The starting design was a 78-residue helical minibinder set against the strands and loops of a MORN repeat-containing protein from Marseilleviridae.

Target sequence: MQSTKTLLPDQGDGKIRHQKVKRWKEWDFMGRVRHHKKVERFCDGKRHGNSDVFINGKIDSSTQYVDGEMHGTERVWFESGRLSMVTHYFKGKCHGVHKTFHEDGTIAWETRYVQDKPFDDERFWGLEEGKSSKKQSER

Starting design: NPLIKELEEIIKEVEEIAYKQKPKMFQKEAVKALGIAEDILKEIKENPNDKEIIEKVKKIIKSLKEVYEELKEIAKSQ

The two are predicted to dock like this:
Amino acid sequence: MQSTKTLLPDQGDGKIRHQKVKRWKEWDFMGRVRHHKKVERFCDGKRHGNSDVFINGKIDSSTQYVDGEMHGTERVWFESGRLSMVTHYFKGKCHGVHKTFHEDGTIAWETRYVQDKPFDDERFWGLEEGKSSKKQSER
Amino acid sequence: NPLIKELEEIIKEVEEIAYKQKPKMFQKEAVKALGIAEDILKEIKENPNDKEIIEKVKKIIKSLKEVYEELKEIAKSQ
Repeated sequence: MQSTKTLLPDQGDGKIRHQKVKRWKEWDFMGRVRHHKKVERFCDGKRHGNSDVFINGKIDSSTQYVDGEMHGTERVWFESGRLSMVTHYFKGKCHGVHKTFHEDGTIAWETRYVQDKPFDDERFWGLEEGKSSKKQSER
Repeated sequence: NPLIKELEEIIKEVEEIAYKQKPKMFQKEAVKALGIAEDILKEIKENPNDKEIIEKVKKIIKSLKEVYEELKEIAKSQ
């Protein structure tokens, strides 16, 4: 694993920003080598801004941070470049819409969260066309 | 074709357990594996006797079973 740290330009607010870039190799289930690159951004020593992962030069995931916590949007992509998942966070907790997608771009699953807890029912999109189904939480 | 049914079955099992987990790195890994599996399922349905595709199906079934067991252990510990 290679790792580098770089100071980022001053934004005139007296805060120190830097990024870390990490690179490593992993092998997939087919034995193909996958070159990973992770770019993490920091403000005053805490994660702040986008944290991005690239595989073989293509974006794999991007997560927004504020003051060290996930806050805003996380996106994940298939190797094809199509969107596979989107999740919303508020101060480190899932809060808002969570969607996953099939490779053809249709919605596979949709859930709403309030502070890491699913909203009263889940919606399944794209599993059966033109149909909406409710799934009650079972204890 | 028994491999097609087996692949369809493990896809459903992984989908069900993955959606009961919080969106974290393990769910992210499962969703990506499901995308690969869906593509391979399409390939084998279109070319059910292709040896290279059959080998892909066997490999992705094995991978999905491992993902399923990993998600099950995570679900137990939460």

Nothing here was measured; every structure and outcome is a computed prediction. The binder's helix 2 laid K28, V31 and K32 across the target's V76, M85 and T100. From helix 1, Y19 reached the target's W109, while K59 and I60 in helix 3 met the target loop carrying F29. Swaps always name binder residues, and each was made on the best design so far, the incumbent.

The first round tried K20W, at a helix 1 lysine with no steady target contact. Modelled binding dropped. The tryptophan rested against target R123, a new contact that does not explain the loss.

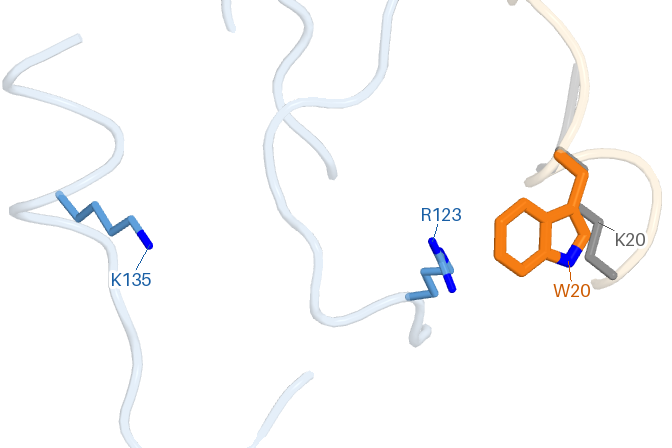
K20W near target R123 and K135, with the old side chain gray, the new one orange and target residues blue. Only one of the repeated predictions is pictured each time, with dashes for its possible hydrogen bonds; the discussion ignores those that don't recur across predictions.

Round two paired P23N with K32D. The loop proline had nestled against target T87, C94, H98 and Y113, and the lysine had formed a salt bridge with target D60. Predicted affinity declined steeply from the incumbent's, and the variant could not be placed reliably. Losing the proline's packing or facing one acid with another could each have been responsible.

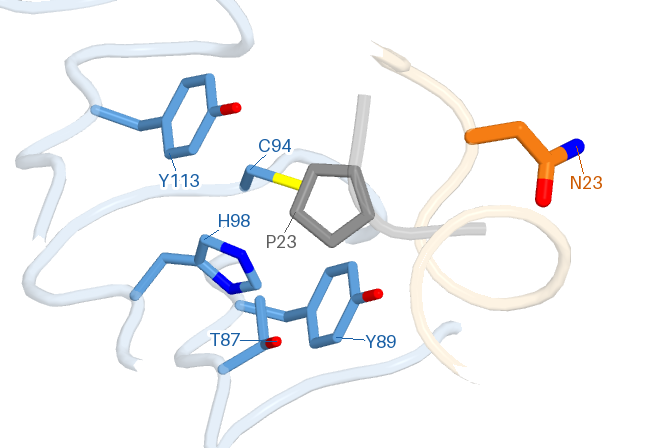
P23N laid onto the earlier pose, beside target T87, C94, H98 and Y113.

Next came Y19I with Q27H. The tyrosine had lain against target T100 and W109, while the helix 2 glutamine grazed target H98. Computed binding strength seemed lower than the incumbent's. No dependable pose emerged, and neither swap could be singled out.

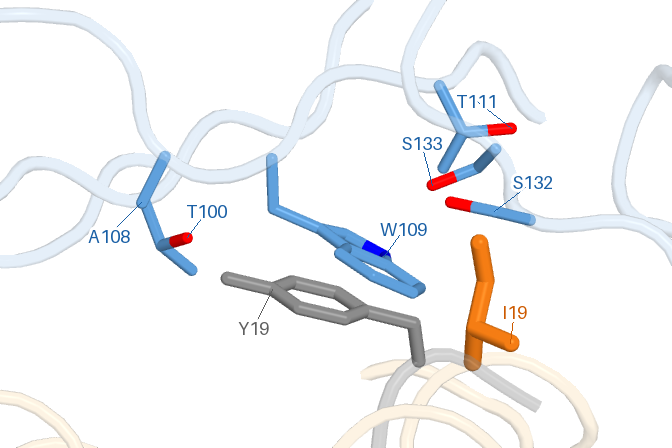
Y19I with target T100, A108 and W109.

Round four returned to the free lysine in helix 1 with K20Y. In the model, this looked like a worse binder than the incumbent. The tyrosine found no steady partner either, so the contacts left unexplained why both aromatics had fared poorly here.

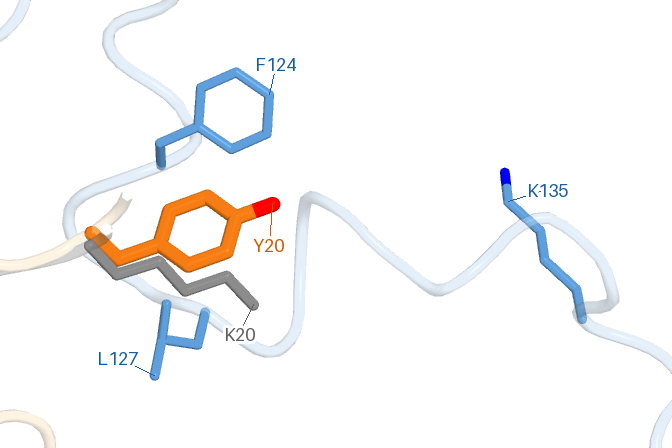
K20Y with target F124, L127 and K135.

For Q27M, replacing the glutamine that brushed target H98, the predicted binding verdict was neutral. Methionine leaned on target M85 and several contacts appeared elsewhere, but binder V31 lost target T100. Gains and losses may have cancelled, and the starting design stayed.

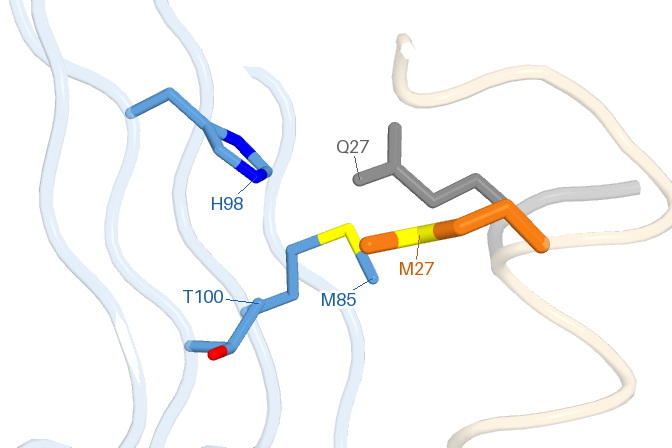
Q27M among target M85, H98 and T100.

Round six combined Y19I with K22L, removing the ring beside target T100 and W109 and a loop lysine that touched target D116. The pair was predicted to preserve affinity, and was not kept. Isoleucine retained target W109, leucine had no steady partner, and binder K24 took over target T87 and H98 from P23. That rearrangement perhaps offset the missing ring.

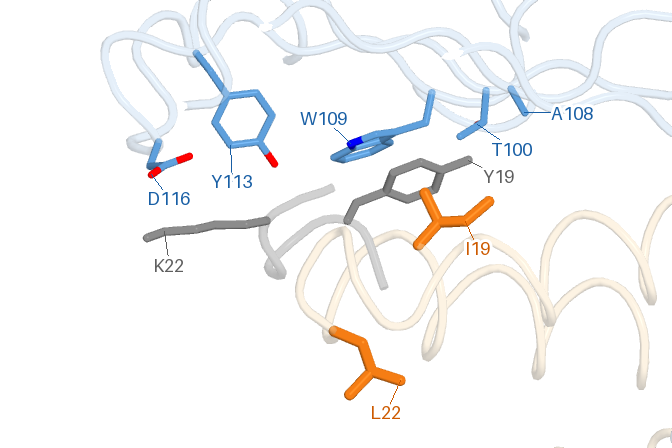
Y19I and K22L with target T100, W109, Y113 and D116.

Round seven tried K24P in helix 2 and S63Y in helix 3, where neither old residue had a steady partner. Modelled binding rose sharply, making this the incumbent. P24 settled against target C94, H98 and Y113, largely replacing binder P23, while Y63 and binder I40 both met target F29. Proline often suits the start of a helix, and tyrosine can cover an exposed phenylalanine ring, so either swap or both may have helped.

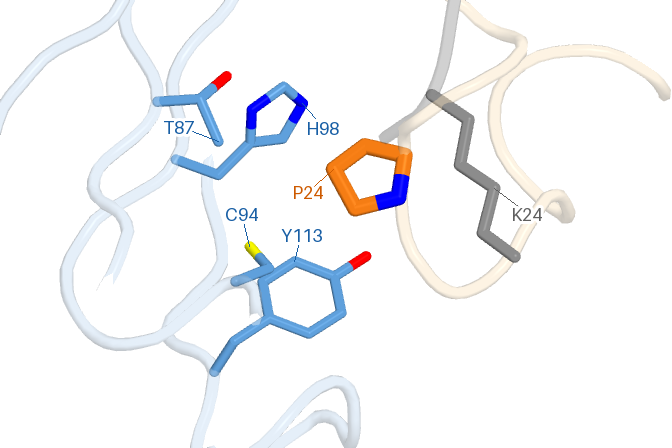
K24P with target T87, C94, H98 and Y113, the old binder laid onto the new pose.

I60P then replaced a helix 3 isoleucine resting on target F29. Expected affinity fell far below the incumbent's, with no trustworthy pose. Within a helix, proline cannot donate the usual backbone hydrogen bond, so it probably distorted helix 3 as well as removing a hydrophobic contact.

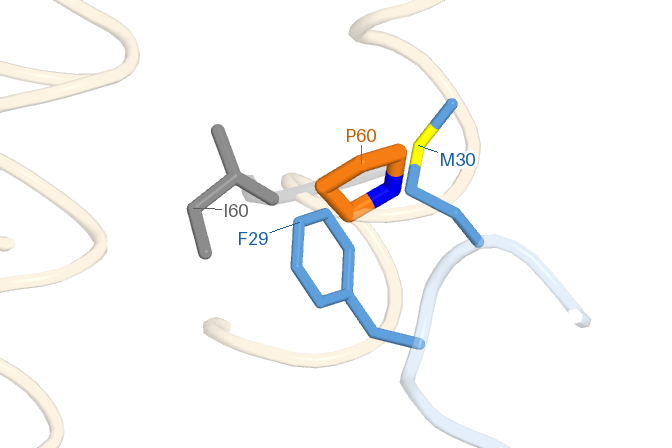
I60P laid onto the earlier pose, beside target F29 and M30.

Round nine made D39I, at a helix 2 aspartate close to the target's similarly charged E103. Predicted binding strength came out higher than the incumbent's, and the swap was carried forward. Isoleucine lay against that glutamate, plausibly keeping the surfaces together without the repulsion.

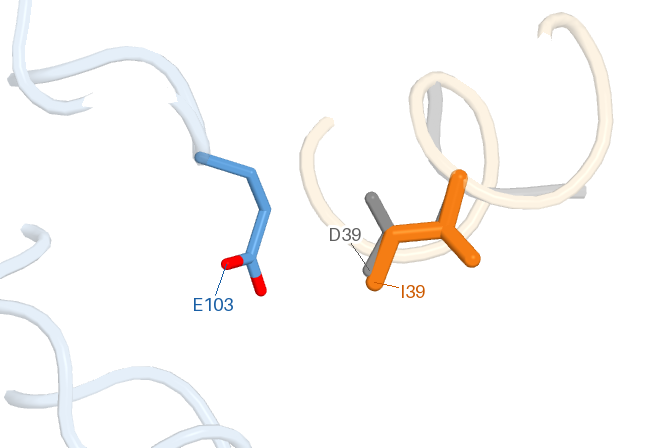
D39I beside target E103.

V31P altered a helix 2 valine that now sat against target F78, S84 and T100. The modelled variant looked like a much worse binder. Proline only skimmed target F78 and S84, and helix 1 lost its hold on target F124. A disturbed helix at the centre of the interface was the likely cause.

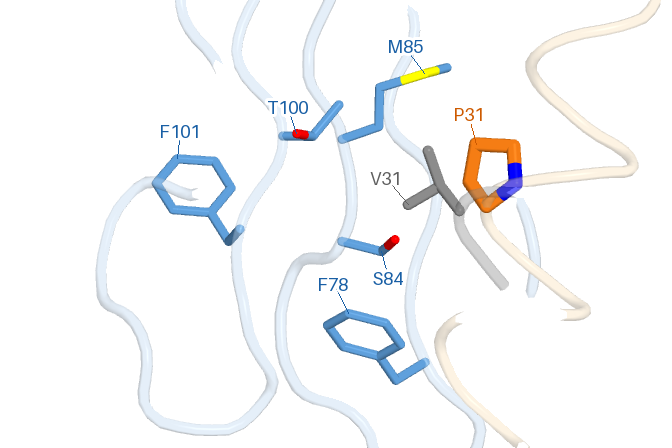
V31P with target F78, S84, M85 and T100.

Round eleven joined I11V to G35Y. The helix 1 isoleucine had touched target L127, and the helix 2 glycine had just reached target F78 and E103. The computed verdict was strongly unfavorable. Valine made no steady contact, and although tyrosine met target F78, binder Y19, K28 and V31 each lost a partner. The ring may have wedged the surfaces apart, though its effect was not isolated.

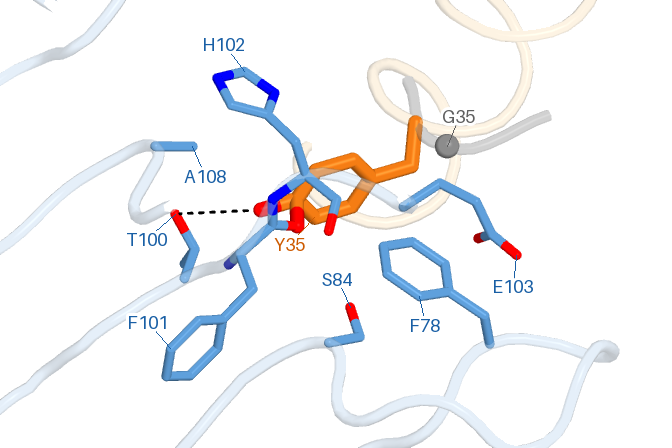
G35Y with target F78, S84, H102 and E103.

E38W replaced a helix 2 glutamate that touched target L127 and hydrogen-bonded to target H102 and the backbone of E103. It was predicted to reduce affinity greatly. Tryptophan made only glancing contact with the histidine, suggesting that bulk could not substitute for well-placed hydrogen bonds.

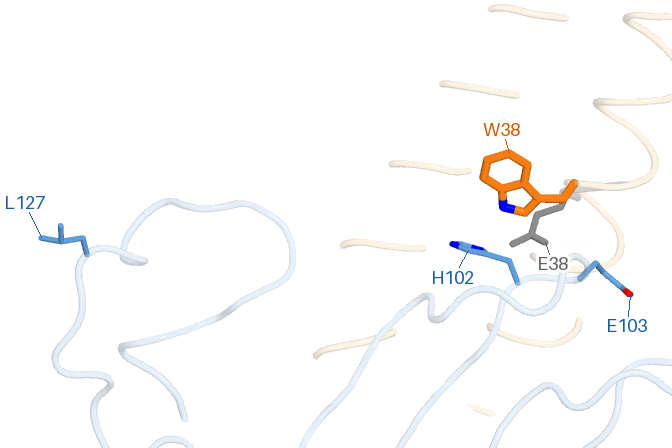
E38W with target H102, E103 and L127.

Round thirteen tried G35D alone, at the glycine bordering target F78 and E103. Modelled binding dropped steeply. Aspartate pressed against both and hydrogen-bonded to the glutamate's backbone, but brought like charges together, while helix 1 lost target F124. Repulsion may have contributed, but crowding would fit both this result and the tyrosine's.

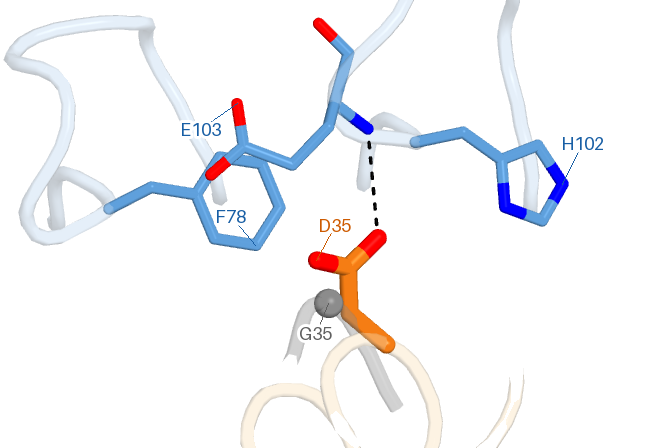
G35D with target F78, H102 and E103.

P24K and K32D came next, removing the proline on target C94, H98 and Y113 and the lysine on target D60 and V76. Predicted affinity showed a large decline. The binder shifted, K24 merely brushed target Y89, and D32 formed a salt bridge with target R34 while remaining near D60. Both rounds containing K32D went badly, consistent with charge repulsion, but each also removed a proline.

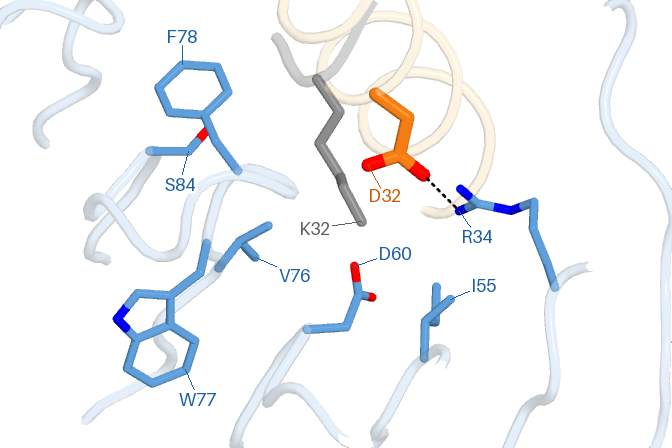
K32D with target R34, D60 and V76.

Round fifteen tested K22L by itself. In the incumbent, this loop lysine touched target Y113 and P118 and formed a salt bridge with target E122. Computed binding strength seemed higher, and the swap was kept. Leucine scarcely reached target Y113, but binder Y19 gained a backbone hydrogen bond to target W109, binder K20 met that tryptophan, and P24 added target T87. The benefit may have come from neighbours reseating, despite lost contacts with target F124 and L127.

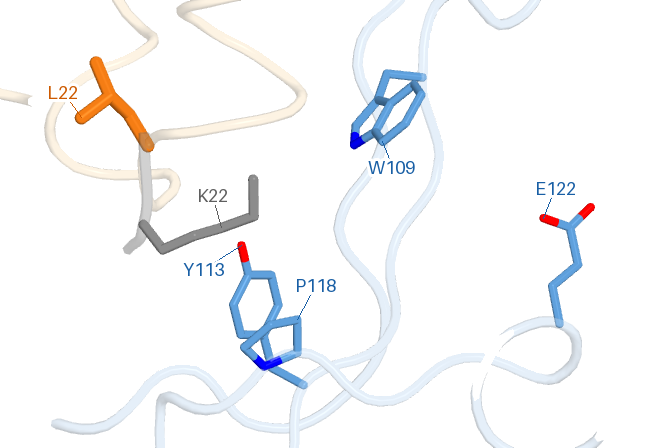
K22L with target W109, Y113, P118 and E122.

Round sixteen combined P24L, at the proline on target T87, C94, H98 and Y113, with I60W, at the isoleucine on target F29. The variant looked like a worse binder in the model. Leucine kept all those partners except T87, but tryptophan found none, and binder I36 lost target F29. The larger ring possibly fitted poorly, although losing proline's rigidity could also have mattered.

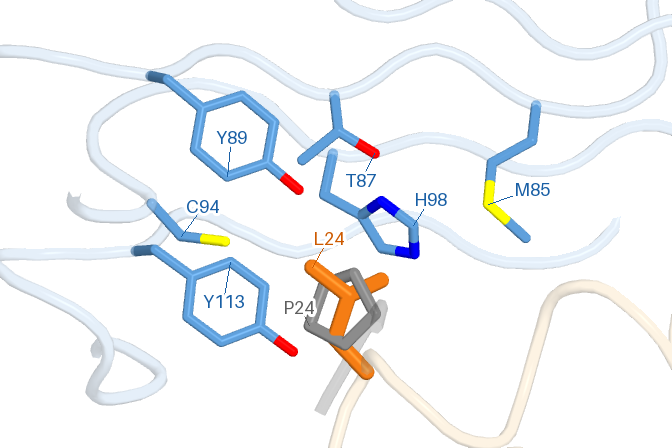
P24L with target T87, C94, H98 and Y113.

The best design overall carried K22L, K24P, D39I and S63Y. It ranked far above the start, with a confidently predicted interface.

Final design: NPLIKELEEIIKEVEEIAYKQLPPMFQKEAVKALGIAEIILKEIKENPNDKEIIEKVKKIIKYLKEVYEELKEIAKSQ

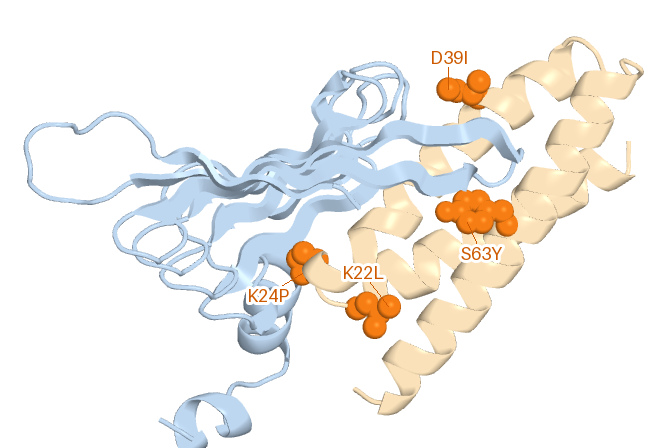
The final complex, with the target pale blue, the binder pale orange and side chains that differ from the start as orange spheres.

For this target, the predictions favor a binder whose helix 2 carries the interface: proline at 24 against target C94, H98 and Y113, a compact hydrophobic residue at 31, and lysines at 28 and 32 facing target E74 and D60. They also favor glycine at 35, a hydrogen-bonding glutamate at 38, and a nonpolar side chain at 39 beside target E103. On one flank, binder I36, I40, I60 and Y63 gather around target F29. On the other, binder Y19 and K20 meet target W109, with leucine preferred to lysine at 22.

The predictions argue against proline at binder positions 31 or 60, aromatics at 20 or 38, and added bulk or negative charge at 35. An acid at 32 and tryptophan at 60 also look best avoided, though both were seen only alongside another swap.